A glutamine projects from a loop at the end of an exposed β-strand in the target, a dUTP diphosphatase from a viral metagenome. Its amide can both donate and accept hydrogen bonds, and it stands beside a largely nonpolar patch, where a 64-residue minibinder was modelled. All structures here were computed, and calculation rather than experiment decided whether a substitution strengthened binding, weakened it or left it alone.

Target sequence: MNSVSSNTIHEINNRPKLRLEVCDETLMNDFYSHNPPNYRTDSGFDLFMPAEMVIQPRSTVLIDLRVRAEFLRLNGGYYLYPRSSIFRTSLRLANSVGIIDAGYRGTLKVAVDNIRDEPYIVRRGDRLFQICQPSLKPFDVEFGPVNLNTERGEGGFGSTTGPLVQ

Starting binder sequence: GYTREEVRRAAEMVIALLAGEDPAAFSDDPKLIKAAEKVYKEVKGRPAIPMKELEELIEEALKQ

Backbone model:
């Protein structure tokens, strides 16, 4: 008979945790460090637009949010969604939903359409996008460097057993 | 030299040009208009332009 495993205890205490690396100290200091606690019912963690920029009419552009993300204790990828307030802008997420692979460690980027015939000015500090886990359940958030070694890498982590032998 | 507010106004003139509007509505200073028109030609093919870069290009154009 097996004893109760330590995994059961970890499951009771271990929500998924978003580790967010804010690559720009001013972005951290101006916005993310003032991050109020996520309400326990919140499904998403808001991201901040890092710079003021002009988006040309009818253009699709890729904007770097200057953050990296890693979900701990989450088996799989996660989503980058627009916030509901985006409907008041001329911007739309070009791919409707951003799917971020579990091992992706590049900066998070958003592909946006400007759907109007006028230039749109994104303001630094605008909250237009959010990170959600697949279940939309709450998750913990911490700031700090992400682990750049991933299972998708060549040699390290979670690799299969050696080649079929002989 | 030109103040940061004047440089910002010239950047807004570039945005007006991108929108197909008359930049002279923002200033009648011929040197600011000329700088804005030069920068407009440099950036009009780009789908997004950081506002800081737009201001820097204006400053550069005003030096010439």
């Amino acid at each position: 008979m097996n004893s109760v495993s330590s995994n059961t205890i970890h499951e009771i205490n271990n929500r998924p945790k978003l580790r967010l690396e804010v690559c720009d100290e001013t972005l951290m200091n101006d916005f993310y460090s003032h991050n109020p606690p996520n309400y326990r019912t919140d499904s998403g963690f808001d991201l901040f637009m890092p710079a003021e920029m002009v988006i040309q009419p009818r253009s699709t552009v890729l904007i770097d949010l200057r953050v990296r993300a890693e979900f701990l204790r989450l088996n799989g990828g996660y989503y980058l969604y627009p916030r509901s307030s985006i409907f008041r802008t001329s911007l739309r997420l070009a791919n409707s939903v951003g799917i971020i692979d579990a091992g992706y460690r590049g900066t998070l980027k958003v592909a946006v359409d400007n759907i109007r015939d006028e230039p749109y000015i994104v303001r630094r500090g605008d909250r237009l996008f959010q990170i959600c886990q697949p279940s939309l359940k709450p998750f913990d958030v911490e700031f700090g460097p992400v682990n750049l070694n991933t299972e998708r890498g060549e040699g390290g982590f979670g690799s299969t057993t050696g080649p079929l032998v002989q | 030299g030109y103040t940061r507010e004047e440089v910002r106004r010239a950047a807004e003139m570039v945005i007006a040009l991108l929108a197909g509007e008359d930049p002279a509505a923002f200033s009648d200073d011929p040197k600011l208009i000329k700088a804005a028109e030069k920068v407009y030609k440099e950036v009009k093919g780009r789908p997004a332009i950081p506002m800081k870069e737009l201001e820097e290009l204006i400053e550069e154009a005003l030096k010439q």

In the starting model, the binder's short strand ran along the target's, with backbone hydrogen bonds from binder Pro47, Ile49 and Met51 to target Gln56 (that glutamine), Val54 and Glu52, respectively. The binder's first helix covered target Val54, Pro119 and Ile121. Each step was compared with the reference, the best design up to that point.

## Step 1: Positions 6 and 10

Together, E6Q and A10V were predicted to be advantageous, and the variant became the reference. Neither position, both in the binder's first helix, had steady target contact before or after. Elsewhere, binder Ala48 gained packing against target Ile55, while binder Leu18 lost its packing on Gln56. Binder Arg8 gave up both a salt bridge with target Glu52 and its proximity to the like-charged Arg123. Any benefit was probably indirect.

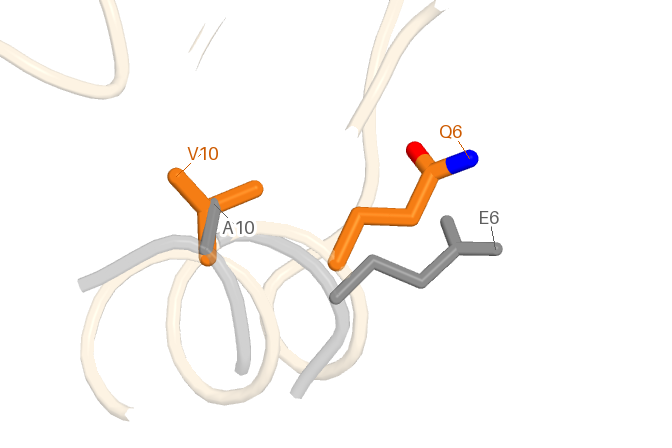
The E6Q and A10V substitutions, with old side chains gray and new ones orange; target residues, blue in the close-ups, are too distant to appear here. These views use one predicted model apiece and draw its polar contacts as dashes; the text follows the consensus of the predictions, so the two can differ.

## Step 2: Position 43

V43I was predicted to be tolerated, with no clear gain, and was not kept. Either residue in the binder's second helix hydrogen-bonded to target Gln56 through its backbone, which may explain why an extra methyl group mattered little. Binder Met51 gained packing on target Val54, while Ile15 and Ile49 lost some of theirs.

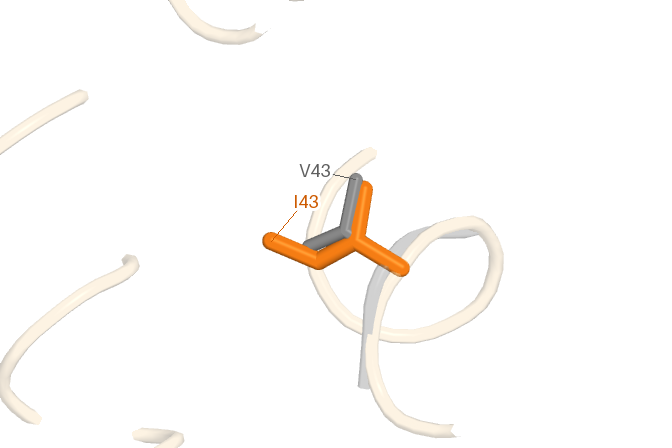
The V43I substitution, with no target residue near enough to draw.

## Step 3: Position 47

With P47N, predicted affinity fell, and proline stayed. In the loop leading into the binder's strand, asparagine preserved the backbone bond to target Gln56 and added contact with Ser59, but neighboring binder Ala48 lost its packing on target Ile55. Proline's ring may have held the strand's entrance in a useful shape.

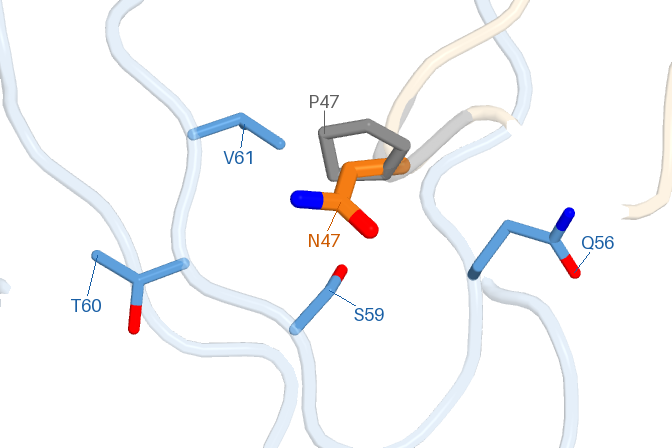
P47N beside target Gln56, Ser59, Thr60 and Val61.

## Step 4: Position 47

P47G came out behind in the prediction and was dropped. Again the bond to target Gln56 survived while binder Ala48 lost contact with Ile55. That flexible glycine and polar asparagine had the same effect suggested that the missing ring was responsible.

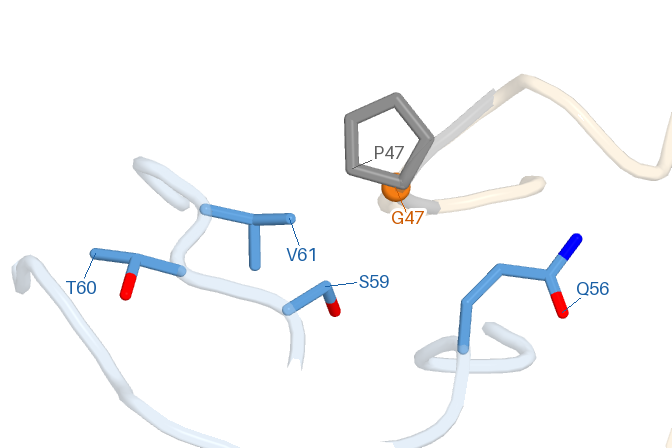
P47G with target Gln56, Ser59, Thr60 and Val61.

## Step 5: Position 50

P50L was expected to enhance affinity and entered the reference. Proline in the binder's strand had only grazed target Glu52 and Met53, whereas leucine packed against Met53. Its longer, nonpolar side chain suited the greasy methionine and probably buried more surface.

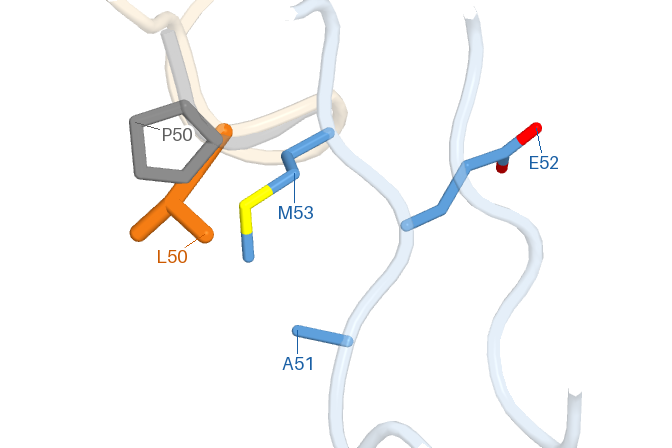
P50L facing target Ala51, Glu52 and Met53.

## Step 6: Position 3

T3S left predicted affinity essentially unchanged, so the reference stood. Neither threonine nor the similar serine, near the binder's amino terminus, made lasting contact with the target.

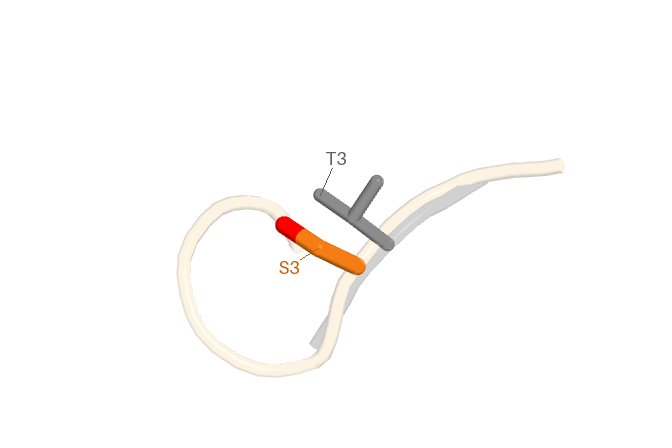
T3S, too far from the target for any of its residues to be shown.

## Step 7: Positions 3, 11 and 18

The combination of T3S, A11I and L18M came out ahead in the prediction, and all three were carried forward. Binder positions 3 and 11 had no steady target contact. Leu18, in the first helix, had only brushed target Val54, Gln56 and Pro119, but flexible, unbranched methionine settled against each. Binder Ile15, Lys44 and Pro47 meanwhile lost contacts with target Val54, Gln56 and Val61, respectively. Methionine's fit was a plausible cause, although Ile11 could have contributed from within the binder.

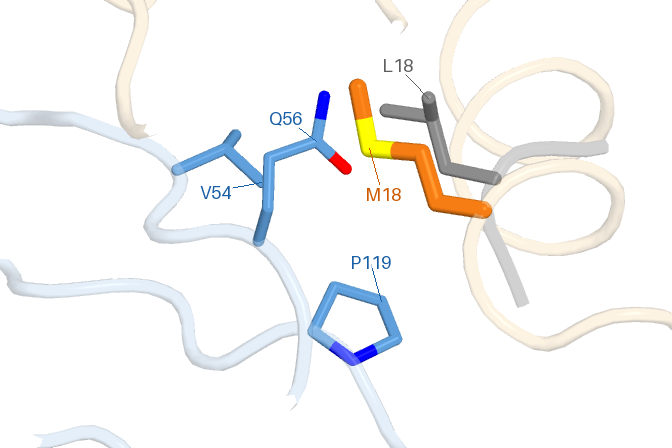
L18M among target Val54, Gln56 and Pro119.

## Step 8: Positions 18 and 54

Pairing M18Q with L54H was expected to reduce affinity sharply, and neither was kept. Glutamine still touched target Gln56 but lost Val54 and Pro119, nonpolar partners poorly suited to an amide. Binder Ile15 and Ile49 picked up some packing. Binder position 54 remained in marginal contact with target Val54, though histidine could have disturbed the binder's own core, so the loss could not be assigned to one substitution.

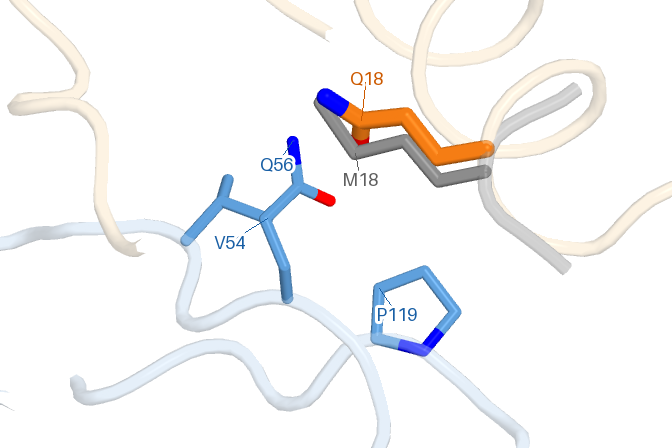
M18Q with target Val54, Gln56 and Pro119.

## Step 9: Position 47

P47Q was predicted to be severely damaging and was discarded. Binder Pro47 had bonded to the backbone of target Gln56 and, in this reference, also rested on Pro163. With glutamine, no reliable bound arrangement emerged, leaving no new contacts to interpret. The result again suggested a need for the compact, rigid ring.

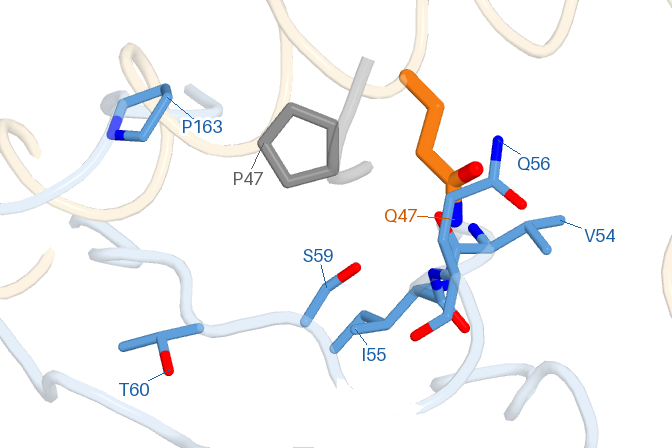
P47Q laid onto the earlier design's pose, near target Gln56, Ser59, Thr60 and Pro163.

## Step 10: Positions 19, 47 and 54

Predicted affinity fell steeply with A19Y, P47A and L54I, and the reference was retained. The variant could not be placed on the target with confidence. Previously, binder Ala19 had lain against target Pro119, Pro47 had engaged Gln56 and Pro163, and Leu54 had skimmed Val54. Losing the proline may have sufficed, but crowding by tyrosine or an effect of isoleucine could not be excluded.

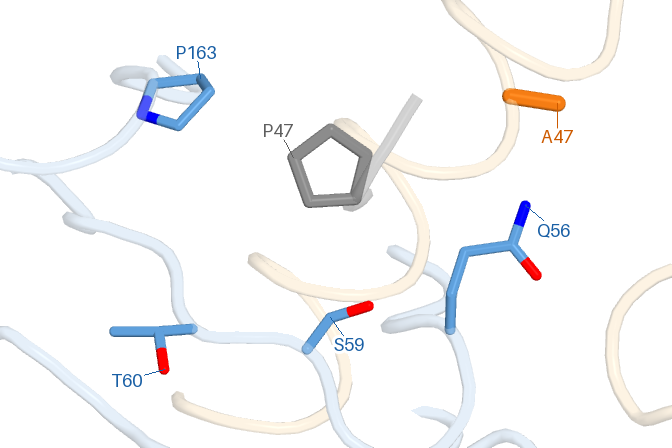
P47A superimposed on the earlier design's pose, with target Gln56, Ser59, Thr60 and Pro163.

## Step 11: Position 50

L50F came out level in the prediction, and leucine remained. Binder Leu50 by now lay against target Met53, Val165 and Gln166; phenylalanine kept these partners and added Ala51. The surface apparently had room for an aromatic ring, but leucine may already have covered its useful part.

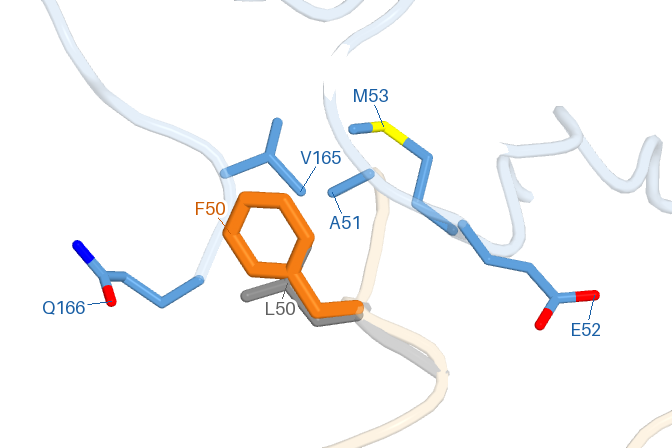
L50F against target Ala51, Met53, Val165 and Gln166.

## Step 12: Positions 49 and 50

I49V with L50S fell far behind in the prediction and was set aside. No dependable complex was obtained. Binder Ile49 had paired with the backbone of target Val54, which valine could in principle also do. Small, polar serine could hardly replace leucine's cover of target Met53, Val165 and Gln166, making it the likelier cause, though neither substitution was tested alone.

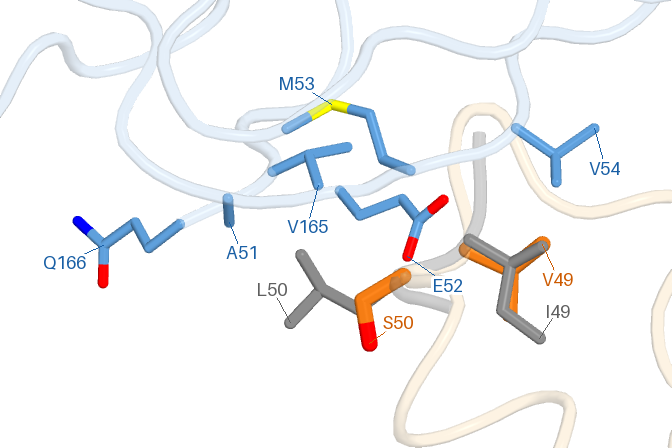
I49V and L50S laid onto the earlier design's pose, near target Met53, Val54, Val165 and Gln166.

## Step 13: Positions 19 and 25

A19G and A25E were predicted to be tolerated together, but were not adopted. Alanine had packed against target Pro119, while glycine made only glancing contact with it and Asp117. Binder Ile15 gained packing on Pro119, perhaps compensating for the lost methyl group. Binder loop position 25 had no steady target contact with either residue.

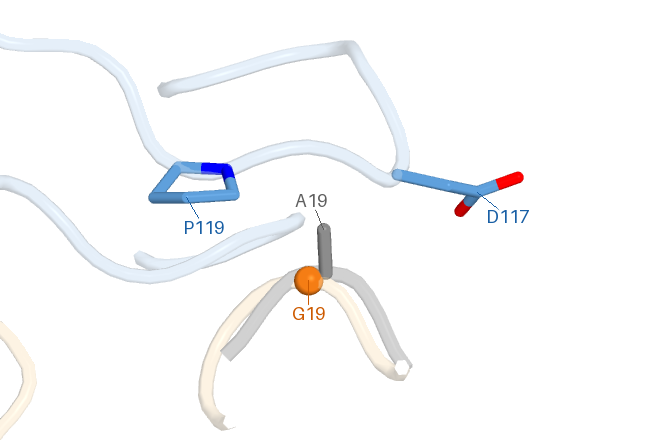
A19G beside target Asp117 and Pro119.

## Step 14: Position 48

Predicted affinity held steady with A48L, and the reference kept alanine. In the binder's strand, leucine retained contact with target Val61 but exchanged Ile55 for Met53, while binder Ile15, Pro47 and Ile49 gained packing. This nonpolar surface seemed to accept either size without rewarding the added contacts.

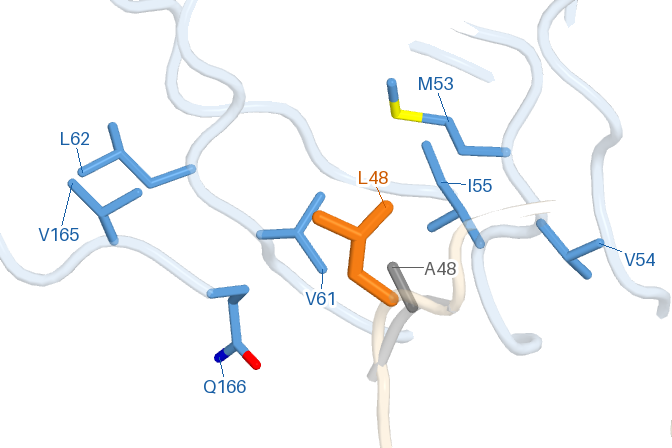
A48L with target Met53, Ile55, Val61 and their neighbors.

## Step 15: Positions 19 and 48

A19Q combined with A48P was predicted to be highly damaging, and both alanines stayed. They had packed against target Pro119 and against Ile55 and Val61, respectively, but the variant's position on the target was uncertain. Proline may have distorted the binder's strand, or glutamine may have fitted poorly beside Pro119.

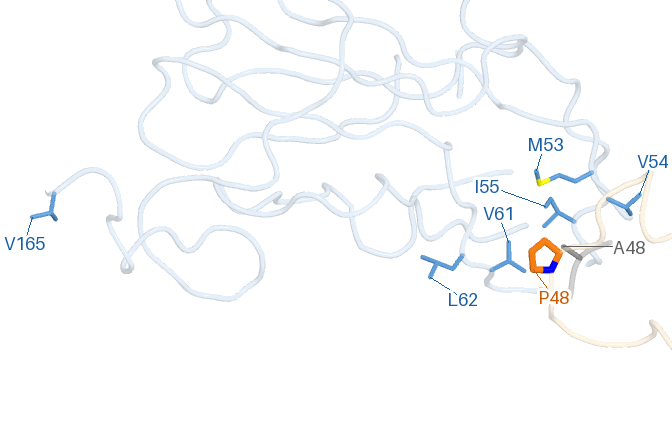
A48P near target Met53, Val54, Ile55 and Val61.

## Step 16: Position 6

The reversion Q6E was neutral in the prediction, so glutamine was retained. Neither residue at this binder position made steady target contact. This hinted that A10V had supplied the gain in step 1, although the surrounding sequence had since changed.

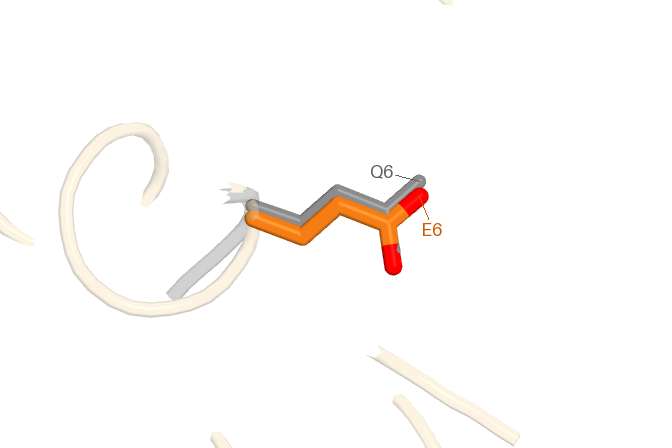
Q6E, with no target residue within drawing distance.

## Step 17: Position 51

M51E was expected to reduce affinity greatly and was not carried forward. Methionine, at the start of the binder's third helix, had bonded to the backbone of target Glu52 and packed against both Glu52 and Val54. Glutamate preserved the Glu52 contacts but lost Val54 and brought two negative charges together. Binder Ile15 regained contact with Val54, evidently without making up the loss.

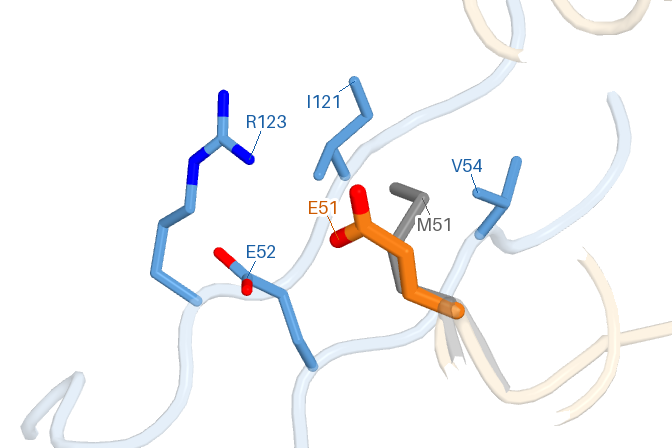
M51E among target Glu52, Val54, Ile121 and Arg123.

## Step 18: Position 51

With M51Q, predicted affinity dropped sharply, and methionine was kept. Uncharged glutamine likewise held on to target Glu52 but lost Val54, and binder Ala19 lost its packing on Pro119. Repulsion alone therefore seemed unlikely to explain the glutamate result; the common defect was the loss of nonpolar cover over Val54.

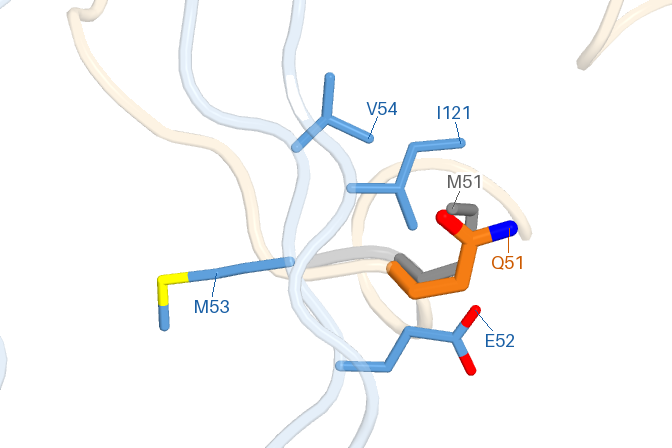
M51Q beside target Glu52, Met53, Val54 and Ile121.

## What the predictions favored

The best design overall was the reference from step 7, carrying T3S, E6Q, A10V, A11I, L18M and P50L. It came out far ahead of the start in the prediction, with a confidently modelled interface.

Final binder sequence: GYSREQVRRVIEMVIALMAGEDPAAFSDDPKLIKAAEKVYKEVKGRPAILMKELEELIEEALKQ

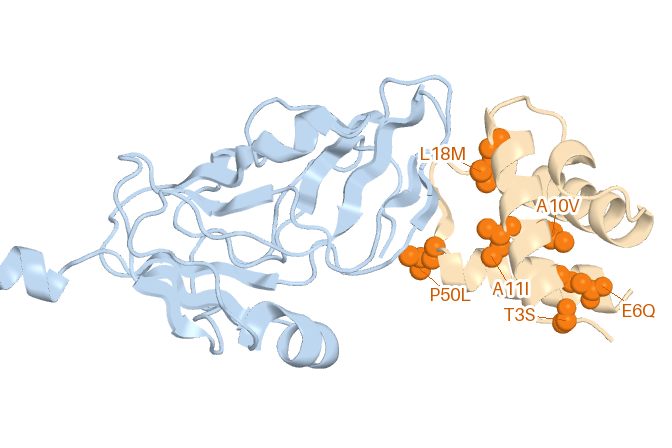
The final complex, with the target pale blue, the binder pale orange and the side chains that differ from the start as orange spheres.

The predictions favored a binder that paired with the target's exposed strand and covered the nonpolar surface on both sides. Binder positions 47, 49 and 51 supplied the backbone pairing, while the backbones of Val43 and Arg46 also engaged target Gln56. On one side, position 50 did best with a large hydrophobic residue, leucine or phenylalanine, against target Met53 and Val165, and position 48 accepted alanine or leucine over Val61. On the other, Met51 covered target Val54, Met18 spanned Val54, Gln56 and Pro119, Ile15 met Ile121, and a small residue sufficed at position 19.

The clearest things to avoid were replacing Pro47 and putting a polar or acidic side chain at position 51. On the weaker evidence of combined substitutions, the predictions also disfavored polar residues at 18 and 50, larger residues at 19, and proline at 48.